The target is acylphosphatase from Methanoregulaceae.

Target sequence: MKKVLVRVRGRVQGVGFRYFVRDAAMIHGVTGWVKNNPDGSVSVAASGEEGILRDFLQDLWAKDDPIIRVNAMHTEWHDADNPGEGFEIRR

Starting nanobody binder, numbered sequentially along its chain: QLQLVESGGGLVQAGGSLRLSCTASGSVSAEGWFRQGPGKEREFVASIRVSDGVTYYVDSVKGRFTISRDNAKNTLYLQMNSLKSEDTAVYYCAAFPSDRSSTRLHWGKGTRVTVSS

The predicted pose of the binder on its target:
Amino acid sequence: MKKVLVRVRGRVQGVGFRYFVRDAAMIHGVTGWVKNNPDGSVSVAASGEEGILRDFLQDLWAKDDPIIRVNAMHTEWHDADNPGEGFEIRR
Amino acid sequence: QLQLVESGGGLVQAGGSLRLSCTASGSVSAEGWFRQGPGKEREFVASIRVSDGVTYYVDSVKGRFTISRDNAKNTLYLQMNSLKSEDTAVYYCAAFPSDRSSTRLHWGKGTRVTVSS
């Protein structure tokens, strides 16, 4: 099991990005959360098998989305003991 | 551009069964079903990973719904058994294309399921 902490920069607030991340996480079976940060970036915490997380992270680029634009993604990987349940949008 | 076409919706009495289908116009890596009931937000139902067939379900449908694929037909299925009135919704197919030329989530137009008492 792995956990990844992600900071996403770009046109990612006020454009439906957090809902997209949740839907993508649900399809991949990834648990965790997503939230907006005060500086305009979005933080994502995701837990799952490493291969699943890598596929999930590739989809987070939202390529060809007409409104969402991801310009940069910083990731930090950790070992994880247990995944939580579900995937939530946090305030 | 990846297109998804759902079919199989209809009116069914409680306790009955329906099978939904979703045919994709191109190769997909992960697919799922979402649904939106009257006055509710769209919610996840089930998904399947194409490479290994691993499935995920929301708790409320476990044991009643089965997601599967026919890879030769590029078609996703949702077998819905023991239907309840709360399963009434428009059901949407959603997918990621496998070739990474696009990583936005693609959606079908939906197929309506109505479960009557």

All structures and binding outcomes here are computed predictions, not measurements.

Problem: Is the S47M candidate predicted to improve on the reference, meaning the best design so far?

Solution: No, it is a step backward, and the starting design remains the reference. Binder S47, at the edge of CDR2, touches target I27 and hydrogen-bonds to its backbone. Methionine reaches target I27 and H28 but cannot donate that bond, and binder Y56 loses contact with target H28 and G29. The longer side chain probably crowds this helix end.

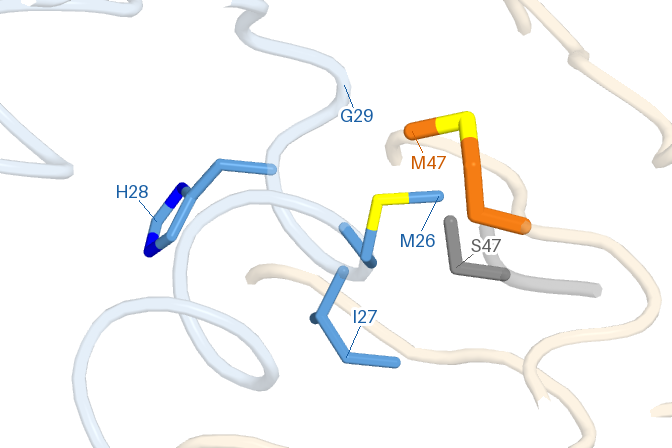
S47M, with the old side chain in gray, the new one in orange, and target M26, I27, H28 and G29 in blue. Here and below, any dashes link polar atoms that lie close in one sampled model; the text goes by what most predictions agree on, which may be fewer bonds.

Problem: Does R100L strengthen predicted binding to the target?

Solution: Yes, it does, and this candidate becomes the reference. In the binder's CDR3, R100 only grazes target D55, Q58 and K63, forming no salt bridge. Leucine settles against target Q58, suggesting that a compact nonpolar group suits this helix surface better than a long, flexible, charged one.

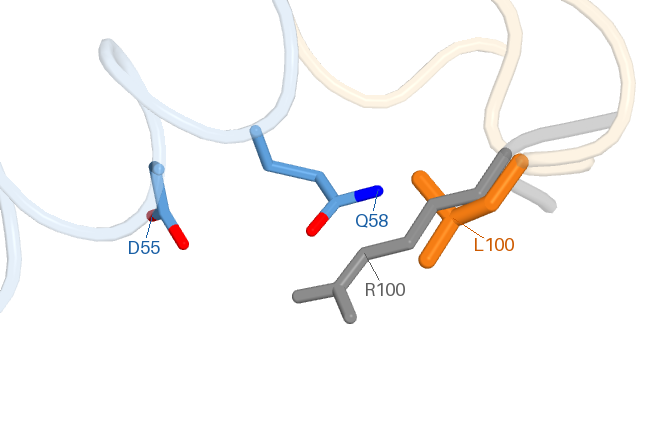
R100L beside target D55 and Q58.

Problem: Is the T103W candidate expected to bind the target worse?

Solution: Yes, far worse. Binder T103, also in CDR3, rests on target D59 and hydrogen-bonds to the backbone of target D59, A62 and K63, where a helix gives way to a loop. Its main chain also bonds to that of K63. The tryptophan candidate cannot be placed reliably, so its contacts are unknown, but the bulky indole is unlikely to fit where the small hydroxyl sits.

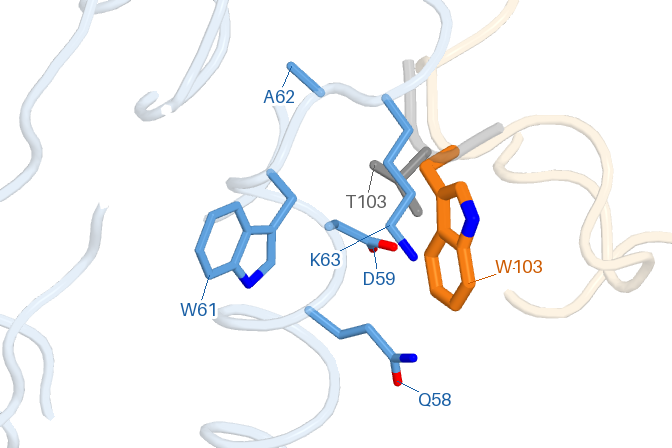
T103W with target Q58, D59, W61, A62 and K63.

Problem: After Y56F, how well is the binder predicted to bind?

Solution: Probably about as well as before, so the reference keeps tyrosine. Binder Y56, flanking CDR2, lies against target H28 and G29 and hydrogen-bonds to the H28 backbone. Phenylalanine gives up the bond but preserves the packing, which suggests that the ring matters more than its hydroxyl.

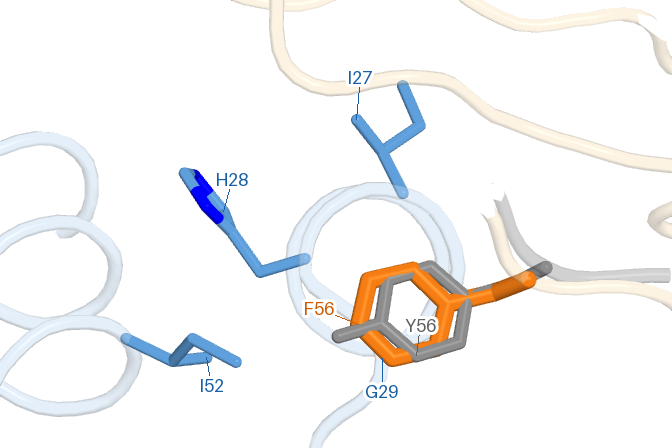
Y56F near target I27, H28, G29 and I52.

Problem: Is the S102D candidate a predicted improvement over the reference?

Solution: Yes, an improvement, and the change is carried forward with R100L. Binder S102 touches D64 in the target loop, and aspartate puts a like charge near that residue, which would ordinarily repel it. However, binder R104 trades its main-chain bond to target K63 for packing and a salt bridge with D64, while binder L105 gains contact with target D23. These neighboring gains plausibly outweigh the repulsion.

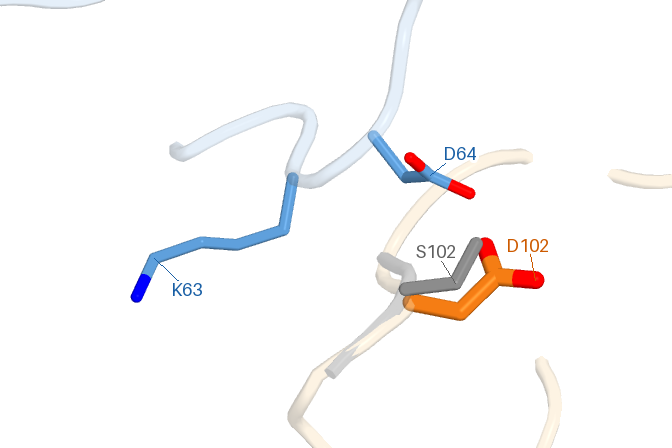
S102D beside target K63 and D64.

Problem: Does T103S strengthen binding in the model?

Solution: No, predicted binding gets much weaker. Serine preserves the hydrogen bonds to the backbone of target A62 and K63 and still touches target D59, but it loses threonine's packing against K63. That seems a small loss for so large a drop. Threonine's methyl group may both fill space and hold the hydroxyl in position.

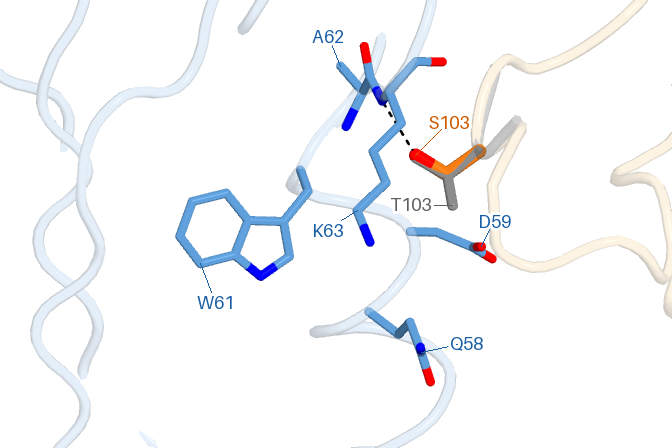
T103S with target Q58, D59, W61, A62 and K63.

Problem: Is the L105S candidate predicted to bind worse than the reference?

Solution: Yes, by a wide margin. Binder L105, late in CDR3, covers F20, D23 and I27 along one face of a target helix. No dependable complex emerges with serine. A small polar side chain presumably cannot shield the hydrophobic part of that face as leucine does.

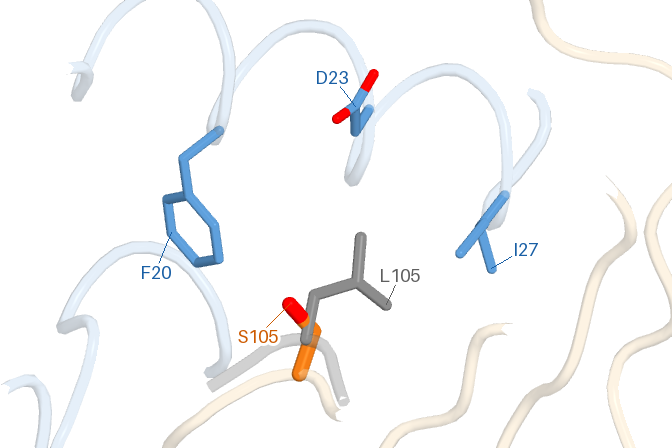
L105S overlaid on the reference pose, with target F20, D23 and I27.

Problem: After F96K, how well is the binder expected to bind?

Solution: Probably far less well than before. Binder F96, early in CDR3, spans target F20, A24, I27 and D59. Lysine retains contact with I27 and forms a salt bridge with D59, but leaves F20 and A24. Binder F34 also loses target I27, binder L100 loses target Q58, and binder T103 loses its bond to target A62. A charge pair appears to be poor compensation for a broad nonpolar ring.

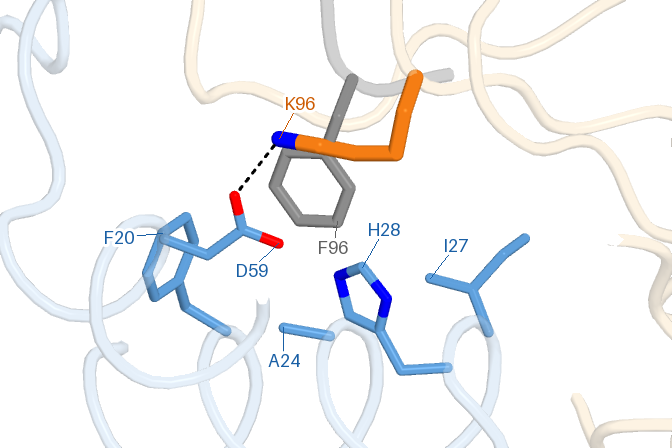
F96K among target F20, A24, I27, H28 and D59.

Problem: Does the T103V candidate improve on the reference in predicted binding?

Solution: No, it is a large step backward. Valine has nearly the shape of threonine but lacks the hydroxyl that bonds to the backbone of target A62 and K63. The candidate's placement is too uncertain to interpret. Together with T103S, the result suggests that this binder position needs both the hydroxyl and the methyl group.

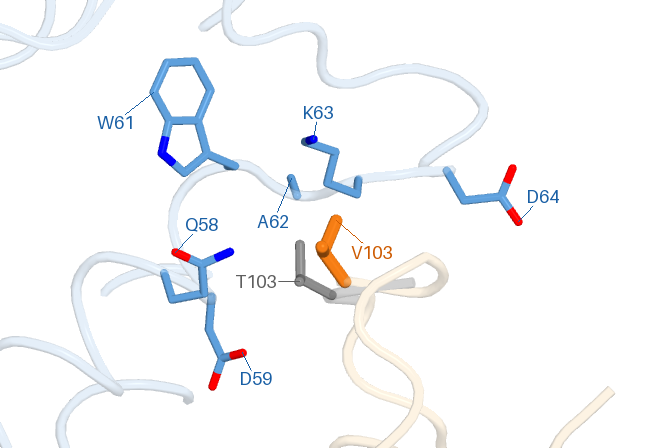
T103V overlaid on the reference pose, with target Q58, D59 and W61 through D64.

Problem: Is S47L expected to strengthen binding?

Solution: No, modelled binding gets much weaker. Binder S47's hydrogen bond to the backbone of target I27 disappears, and leucine meets target D23, M26 and I27 with the binder in a different pose. As with methionine, the likely difficulty is a large nonpolar group occupying a site suited to a small hydrogen-bond donor.

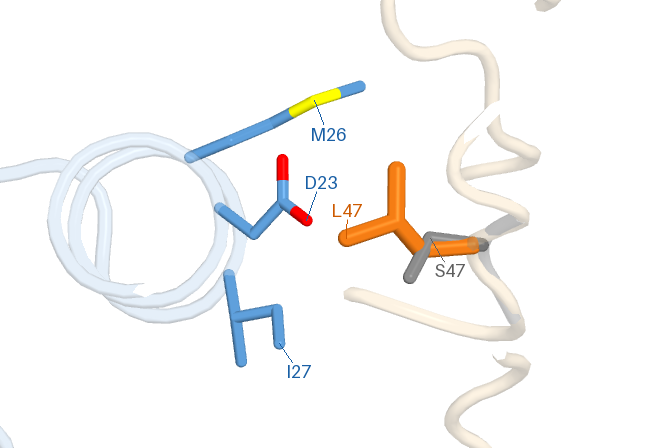
S47L with target D23, M26 and I27, the reference binder overlaid on the new pose.

Problem: Is the T103Y candidate going to bind worse, according to the predictions?

Solution: Yes, much worse. Tyrosine leans on target Q58 and D59 but makes none of threonine's hydrogen bonds to target A62 and K63. Binder L100 also parts from target Q58, and binder R104 loses its salt bridge to target D64. Accommodating the ring seems to disturb the surrounding CDR3.

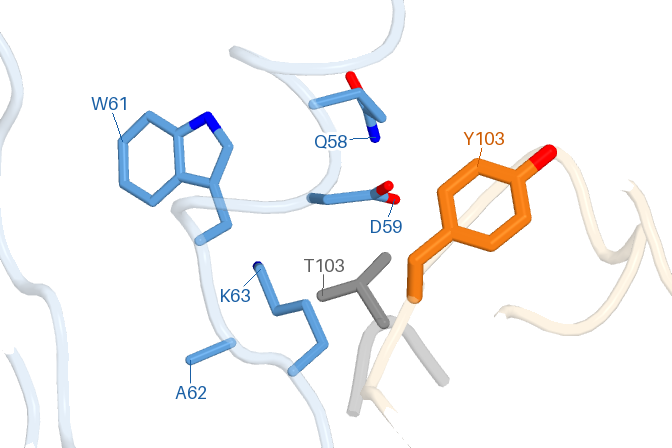
T103Y with target Q58, D59, W61, A62 and K63.

Problem: After D102N, how well does the binder bind in the model?

Solution: Probably less well than before, so aspartate stays. Asparagine touches target D64 without any charge conflict, yet binder R104 loses its packing and salt bridge there and returns to its main-chain bond with target K63. Binder L105 also lets go of target D23. This reverses the gains from S102D. Since asparagine and aspartate are similar in size, the negative charge probably helps position R104.

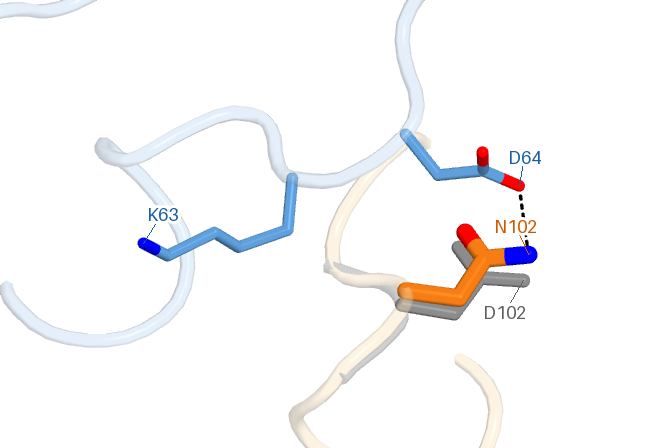
D102N beside target K63 and D64.

Problem: Is the T103G candidate expected to be an improvement for binding?

Solution: No, it is a major setback. Of threonine's contacts, glycine retains only the main-chain bond to target K63. Binder L100 leaves target Q58, binder D102 no longer sits near target D64, and binder R104 loses its salt bridge. Removing the side chain and adding flexibility likely loosens this stretch of the loop.

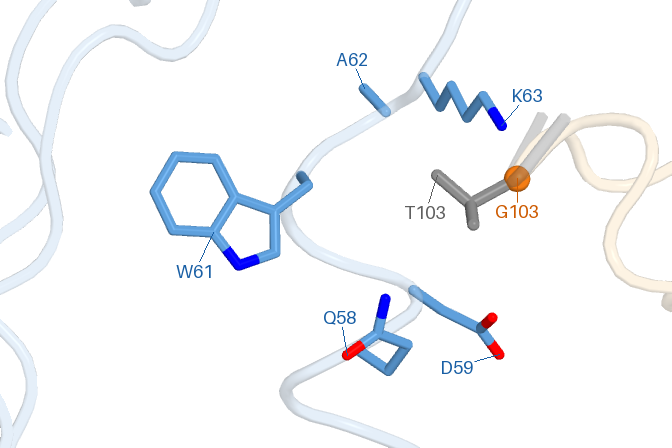
T103G with target Q58, D59, W61, A62 and K63.

Problem: Does Y56L strengthen the computed binding?

Solution: No, it is predicted to weaken it. Binder Y56 lies against target H28 and G29, whereas leucine only skims the target from M26 to G29. Given that phenylalanine is tolerated, the reach and flat face of an aromatic ring seem to count for more than hydrophobicity alone.

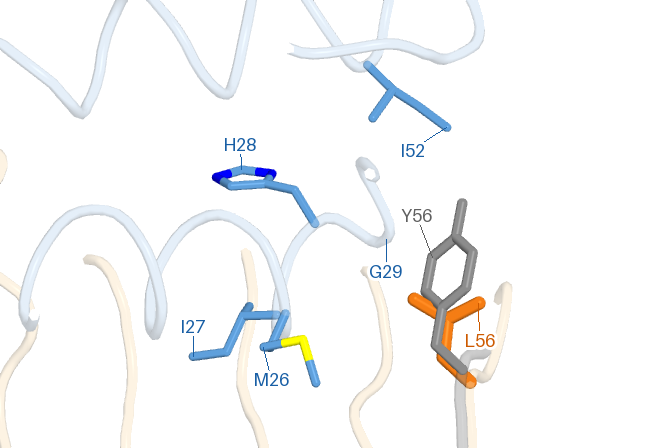
Y56L near target M26, I27, H28, G29 and I52.

Problem: Is the T103I candidate predicted to bind the target worse?

Solution: Yes, far worse. Isoleucine branches like threonine, but it is larger and offers no hydroxyl to the backbone of target A62 and K63. The modelling yields no trustworthy arrangement, so the explanation rests on chemistry: as with valine, branching alone appears insufficient.

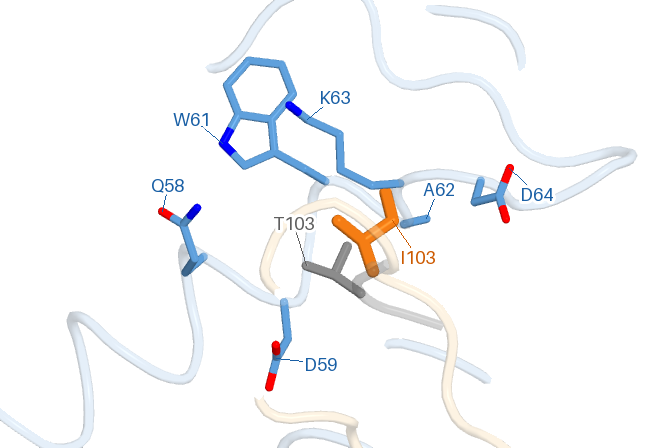
T103I overlaid on the reference pose, with target Q58, D59 and W61 through D64.

Problem: After F96M, what is the prediction for binding?

Solution: It is probably much weaker than before. Binder F96 fits against target F20, A24, I27 and D59, while the position of the methionine candidate remains unresolved. Methionine is nonpolar but, like lysine, slender and flexible. Both results suggest that this space between target helices favors a wide, rigid ring.

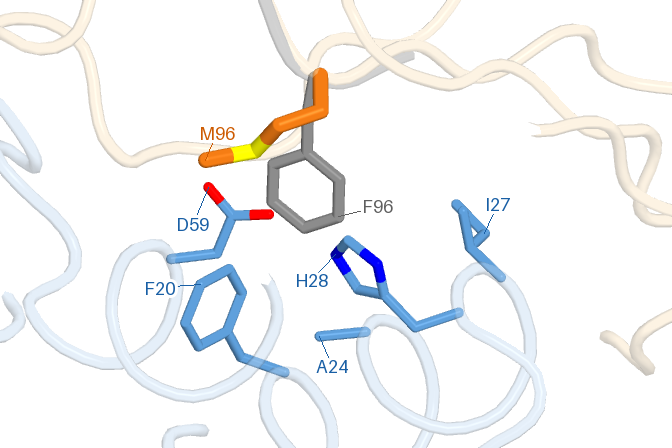
F96M overlaid on the reference pose, with target F20, A24, I27, H28 and D59.

Problem: Is the A30V candidate predicted to improve on the reference?

Solution: Yes, it is an improvement and becomes the reference. Binder A30, in CDR1, hardly reaches target I27 and H28, whereas valine nestles against both. Binder F44 gains contact with target I27 and binder F96 with target H28, although binder L105 loses I27. The added methyl groups probably fill a gap at the helix end.

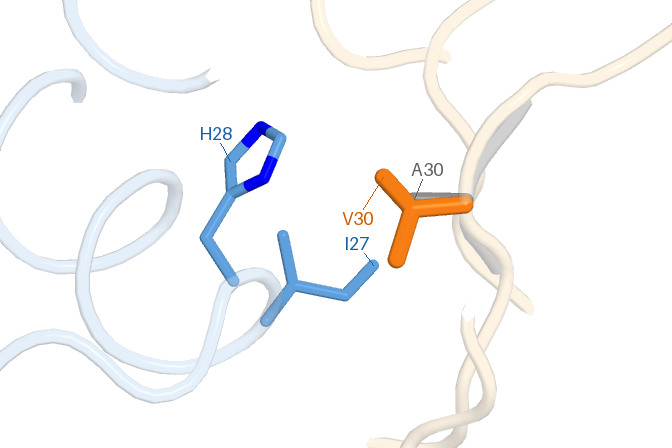
A30V beside target I27 and H28.

The best design overall combines A30V, R100L and S102D. It is predicted to bind far better than the start, and its interface is modelled with confidence.

Final sequence: QLQLVESGGGLVQAGGSLRLSCTASGSVSVEGWFRQGPGKEREFVASIRVSDGVTYYVDSVKGRFTISRDNAKNTLYLQMNSLKSEDTAVYYCAAFPSDLSDTRLHWGKGTRVTVSS

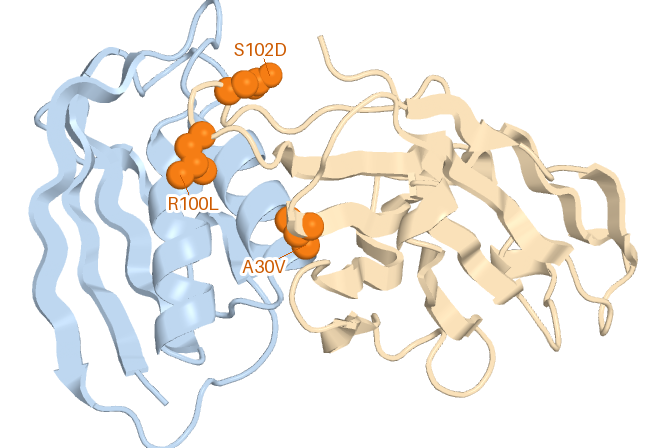
The final complex, with the target in pale blue, the binder in pale orange, and binder V30, L100 and D102 as orange spheres.

The predictions favor a binder that covers the target helix from F20 to H28 with mostly nonpolar side chains. Binder V30, F34, F44 and F96 gather around target I27, while binder L105 and W107 rest on target D23. Binder position 96 prefers phenylalanine, 56 an aromatic ring, and 47 a small serine able to bond to the target backbone.

Along target Q58 to D65, the predictions favor binder T103, whose hydroxyl and methyl group both appear necessary, supported by leucine at 100 and aspartate at 102. Salt bridges complete the modelled interface, pairing binder R104, E41, R42 and R49 with target D64, R22, D23 and D55 respectively, though no candidate changes those binder residues.

The changes to avoid in the binder, by these predictions, are bulky nonpolar groups at 47, loss of the ring at 56 or 96, a small polar residue at 105, removal of the charge at 102, and replacement of threonine at 103.